# A nanobody against a BppU N-terminal domain

The surface this nanobody covered ran from the target's N-terminal loop across its neighbouring strands, offering hydrophobic side chains, exposed backbone and a negatively charged glutamate. The target was a BppU N-terminal domain-containing protein from Bacillales.

Target sequence: MTARNQNFVMYAGDTVEIEVPVANTDLTGVTIKWAMKRSVKGDNTLYRETPSGIEITDAAAGIFMIKLESIDTKDLIGSFYHEAELMDAIGNVSTIMTGTITIKPSGV

Starting nanobody: QVQLQESGGGLVQAGGSLRLSCAASGTNLSNYDRGWYRQAPGKERELVAGISRGGDTEYADSVKGRFTISRDNAKNTVYLQMNSLKPEDTAVYYCAVLSRINGRLGASGGYWGQGTQVTVSS

Computed backbone of the complex, before any changes:
Amino acid sequence: MTARNQNFVMYAGDTVEIEVPVANTDLTGVTIKWAMKRSVKGDNTLYRETPSGIEITDAAAGIFMIKLESIDTKDLIGSFYHEAELMDAIGNVSTIMTGTITIKPSGV
Amino acid sequence: QVQLQESGGGLVQAGGSLRLSCAASGTNLSNYDRGWYRQAPGKERELVAGISRGGDTEYADSVKGRFTISRDNAKNTVYLQMNSLKPEDTAVYYCAVLSRINGRLGASGGYWGQGTQVTVSS
């Protein structure tokens, strides 16, 4: 089950917490990996995985949170693709979220 | 798989009313934030109204006082009552399950319906 079109807008250098629901998905015991990139097939600009910058806030409801710190995006501008994958306890991998992040410039 | 189906759109004269429904299937969405977006030709999709899992509501300034969002968790359904419609309300209306950014509803939608056309004639 994939939450598509998870499109966010933020300012460069803001501290943000993004809460994402993944319906019909139990996150108990999984690893979540998240990446943000200039293009779908490009190198990672940012990467997070549980428990570092990715928190499973309600495993039974399929809710997780992505934390971005000021330093992560301070020098970034423009549109980025992002996605998350889950890996279950036996190593099966599935894409659970895709979308775009638009980072607007900050004056400070 | 989560499926969202909008209904209730159509053609209406300015000042009229419509009620949109968004029925969900494939999972129970009572623990999720739900909402309505709209997209007029040549414009970006914008949040119109959101309703939290706890029943709190938020509205775009352009519809505040005219539109009312509600939910019926037993029917897995969200409604948008649209009163005092104006030609500028003409758009395709989409329901969605909402994400949050810094705790605010409707930072983005996910799990979208196919949309329903609302056309308001002057």

Every complex here was modelled, so the binding outcomes are predictions rather than measurements. The nanobody made contact mainly through its CDR1 and CDR3 loops. We'll number residues sequentially along each chain, without an antibody scheme, and compare each trial with the parent sequence, the best design up to that point.

## CDR3 along the target's strands

The first trial, A107D in CDR3, lowered predicted affinity. Alanine had rested against target F8, whereas aspartate found no lasting partner, and binder S108 lost its hydrogen bond to the backbone of target N5. A carboxylate was probably a poor neighbour for that aromatic ring.

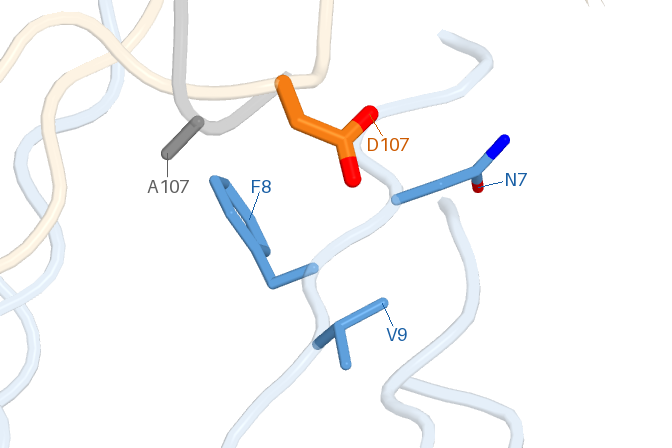
A107D, with the old side chain gray, the new one orange, and target N7, F8 and V9 blue. In every panel, a dashed line is a polar contact in that particular model; the text follows the consensus of the predictions, so the two can differ.

With I101Y, the modelled interaction became much weaker. Isoleucine had nestled against target V16 and I18, a hydrophobic patch. The variant could not be placed reliably, so we can only suspect that this version of the loop struggled to accommodate the ring.

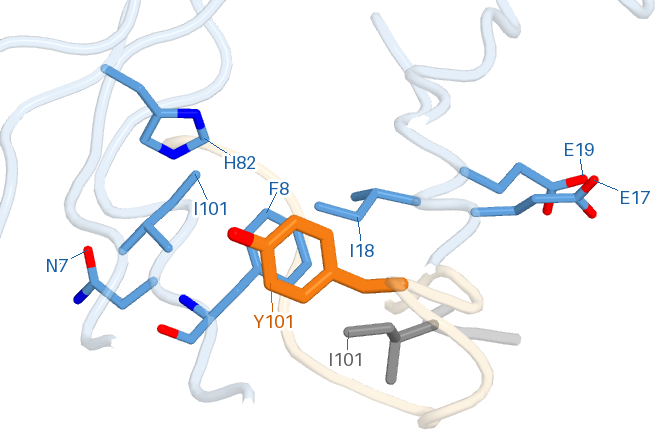
I101Y laid onto the parent's pose, near target F8, E17, I18 and E19.

Predicted affinity was also far lower for L98R. Leucine had only grazed target P21, yet arginine left the complex without a dependable arrangement. So faint a contact does not explain so large a loss.

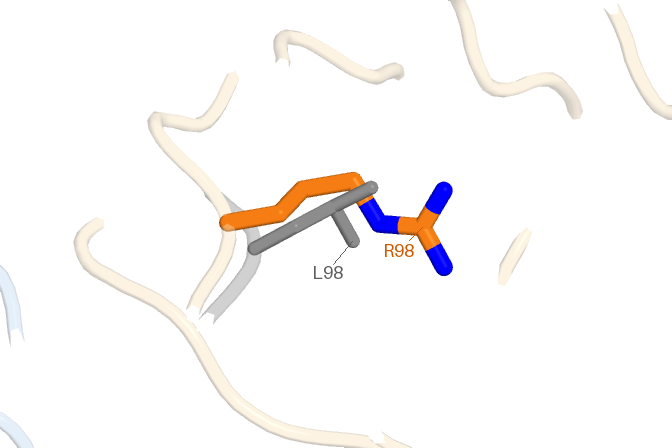
L98R, with no target residue close enough to be drawn.

G110R weakened the modelled interaction. Glycine had brushed target R4 and Q6; arginine lay against target P21 and hydrogen-bonded to the backbones of P21 and I96. Meanwhile, binder V2, S99 and S108 lost contacts with target M1, Q6 and N5, respectively. Making room for the long side chain may have cost more than it returned.

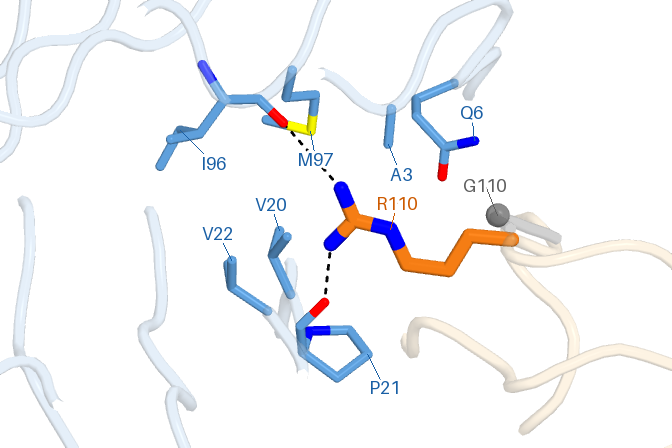
G110R among target A3, Q6, P21 and I96.

The next trial, R100E, gave much lower predicted affinity. Arginine had held target E19 through packing, a salt bridge and a hydrogen bond between their backbones. Glutamate yielded no reliable pose, plausibly because it added negative charge beside E19, where binder D33 already sat.

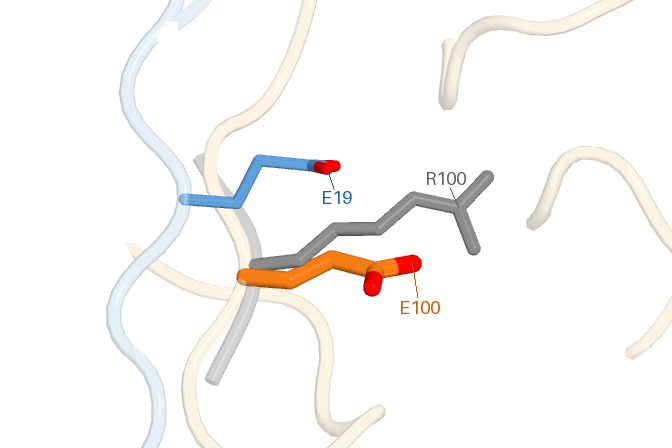
R100E beside target E19.

## CDR1 and CDR3 around target F8, P21 and N24

In CDR1, Y32N made the modelled interaction far weaker. Tyrosine had covered target P21, A61 and I63 and hydrogen-bonded to the A61 backbone. Asparagine scarcely reached P21 and A61, and binder G26 lost its bond to target N24. This patch seemed to need the ring's breadth and reach.

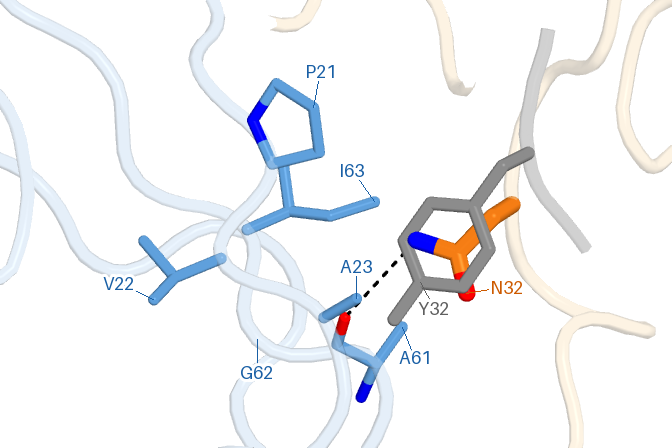
Y32N facing target P21, A61 and I63.

Back in CDR3, S99I sharply lowered predicted affinity. Isoleucine kept serine's contact with target F8 and added P21, but gave up the hydrogen bond to Q6. Binder V2 also left target M1, and binder S108 lost its bond to target N5. Extra hydrophobic contact apparently could not replace a small polar group.

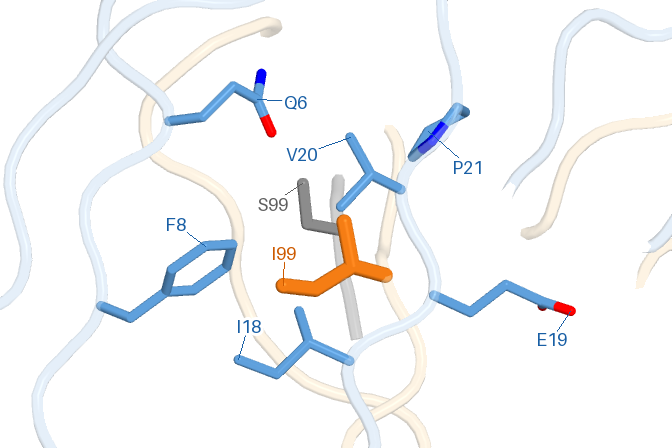
S99I near target Q6, F8 and P21.

G26A, in CDR1, left predicted affinity about the same. The backbone hydrogen bond to target N24 disappeared, as did the bond from binder S108 to target N5, suggesting that neither was essential. The change was not kept.

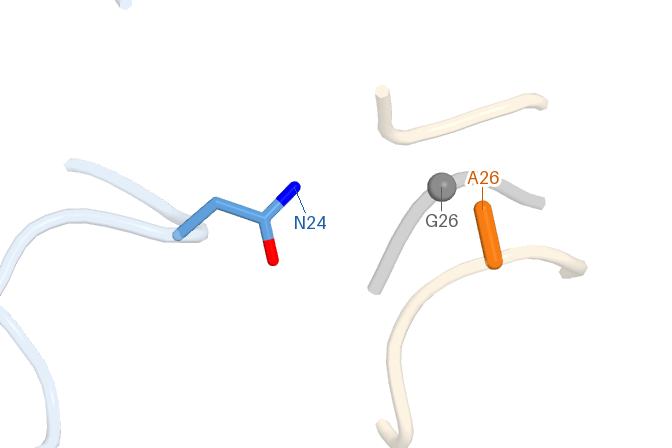
G26A beside target N24.

## CDR3 between the target's N-terminal loop and strands

The modelled interaction got weaker with S108Y. Serine had hydrogen-bonded to the backbones of target N5 and N7 while fitting against Q6, N7 and F8. Tyrosine retained only packing against N7, probably because its hydroxyl sat too far out to reach the same backbone.

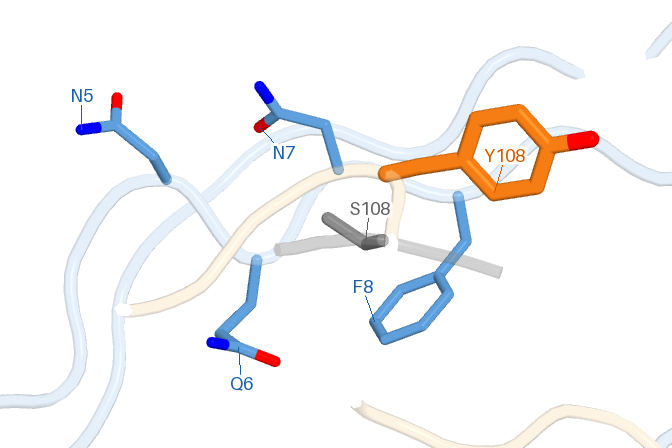
S108Y alongside target N5, Q6, N7 and F8.

G110P raised predicted affinity and became part of the parent sequence. Where glycine had hardly met the target, proline settled against target A3, Q6 and P21, although binder V2, T27 and Y111 lost packing against target M1, N24 and A3, respectively. Its compact ring may have filled a space unsuited to arginine while stiffening the loop.

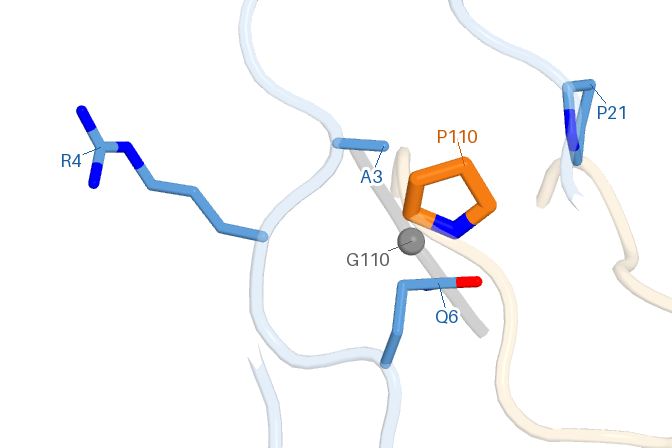
G110P among target A3, R4, Q6 and P21.

On this background, I101Y strengthened the modelled interaction and was carried forward. Tyrosine kept target V16 and exchanged I18 for F8 and M10, both good partners for an aromatic ring. Binder S108 gained a bond to the target N7 backbone, while binder R100 lost its salt bridge. Only P110 distinguished this trial from the earlier I101Y, so proline perhaps positioned the loop to accept the ring.

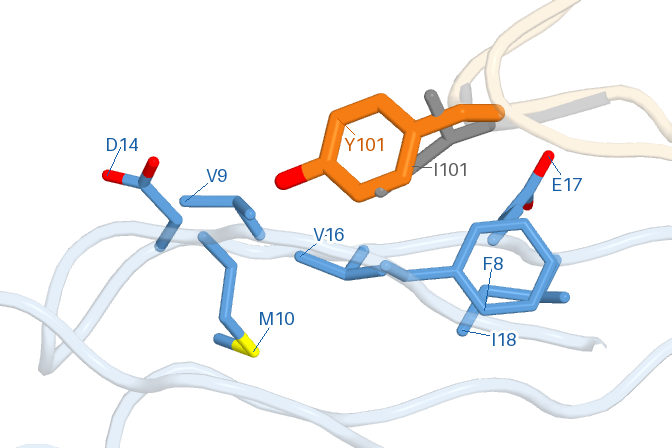
I101Y near target F8, M10, V16 and I18.

For G109R, predicted affinity was far lower. Glycine had hydrogen-bonded through its backbone to target Q6, and the variant found no convincing placement. With the backbone so near the target, there may have been too little room for arginine.

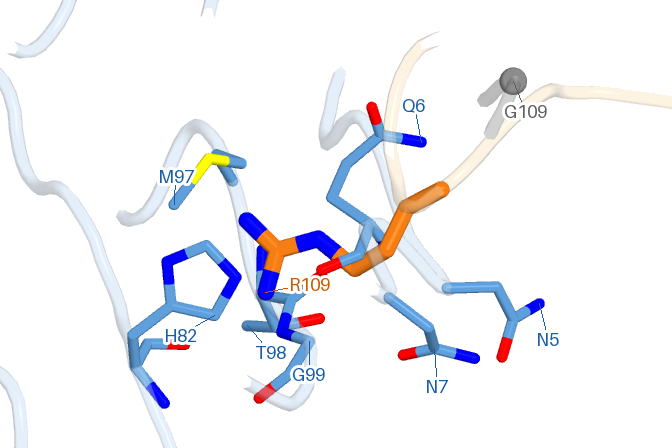
G109R laid onto the parent's pose, near target N5, Q6, N7 and M97.

Y111W left the modelled interaction much weaker. Tyrosine had leaned on target A23 and hydrogen-bonded to its backbone. The tryptophan variant's pose was uncertain, though a bulkier ring without the hydroxyl might well have spoiled that fit.

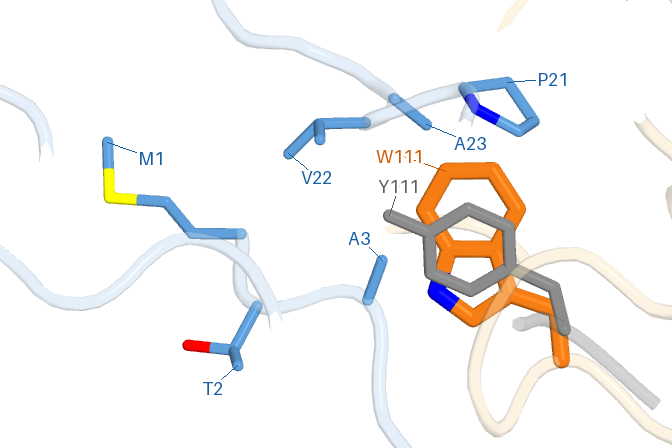
Y111W laid onto the parent's pose, near target M1, A3 and A23.

A107D, now alongside P110 and Y101, made no appreciable difference to predicted affinity and was not retained. Contact with target F8 vanished again, but this time nothing else was lost. The surrounding interface may have become more tolerant.

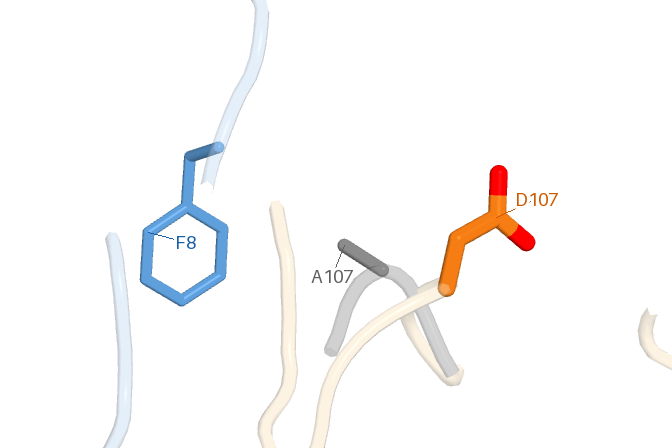
A107D beside target F8.

With G109A, the modelled interaction got stronger, and the change joined the parent sequence. Alanine preserved the backbone bond to target Q6. Binder R100 regained its salt bridge with target E19, and binder Y111 added a bond to the target M1 backbone. A methyl group plausibly steadied the loop without arginine's bulk.

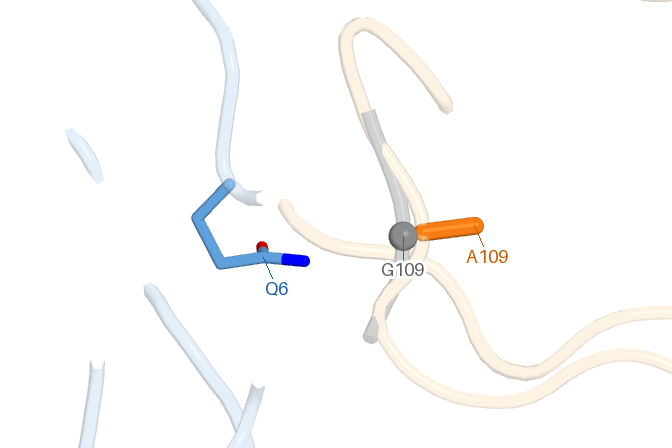
G109A beside target Q6.

Y111R brought a large drop in predicted affinity. Tyrosine's bonds to the backbones of target M1 and A23 went, along with its packing, and arginine made no stable contact in return. Binder Y32 also lost target I63, and binder A109 its bond to target Q6. A flexible, charged chain apparently could not stand in for tyrosine.

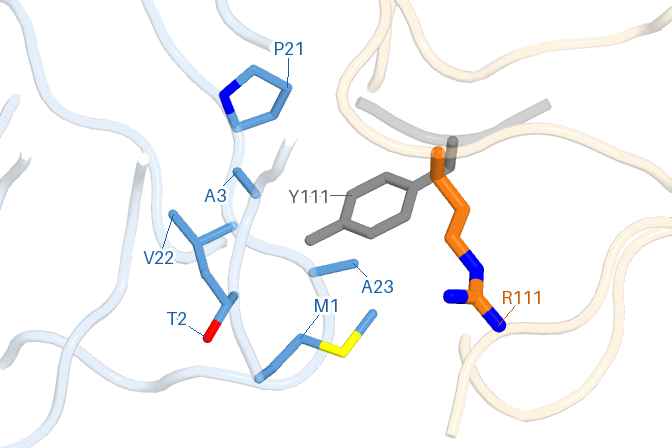
Y111R near target M1, A3, P21 and A23.

## The whole interface

The best design combined G110P, I101Y and G109A, all in CDR3, and its predicted affinity was far higher than the starting nanobody's.

Final sequence: QVQLQESGGGLVQAGGSLRLSCAASGTNLSNYDRGWYRQAPGKERELVAGISRGGDTEYADSVKGRFTISRDNAKNTVYLQMNSLKPEDTAVYYCAVLSRYNGRLGASAPYWGQGTQVTVSS

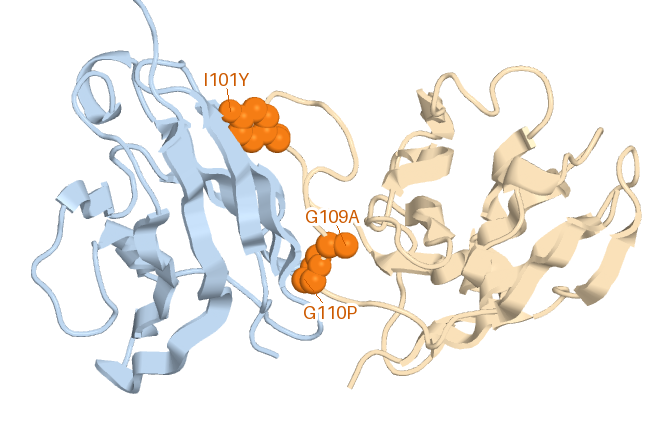
The final complex, with the target pale blue, the binder pale orange, and the side chains changed by I101Y, G109A and G110P as orange spheres.

So what does this target want from a binder? The predictions favored tyrosine at binder position 32, spread over target P21, A61 and I63, and at 111, bonded to the backbones of target M1 and A23. They favored arginine at 100 opposite target E19, and small, hydrogen-bonding serines at 99 and 108.

Within CDR3, the models preferred compact residues that restrain the backbone, alanine at 109 and proline at 110. Tyrosine at 101, against target F8, M10 and V16, was favored only once that proline was present. They disfavored negative charge at 100, arginine at 98 or 109 through 111, bulkier replacements for the two serines, asparagine at 32 and tryptophan at 111.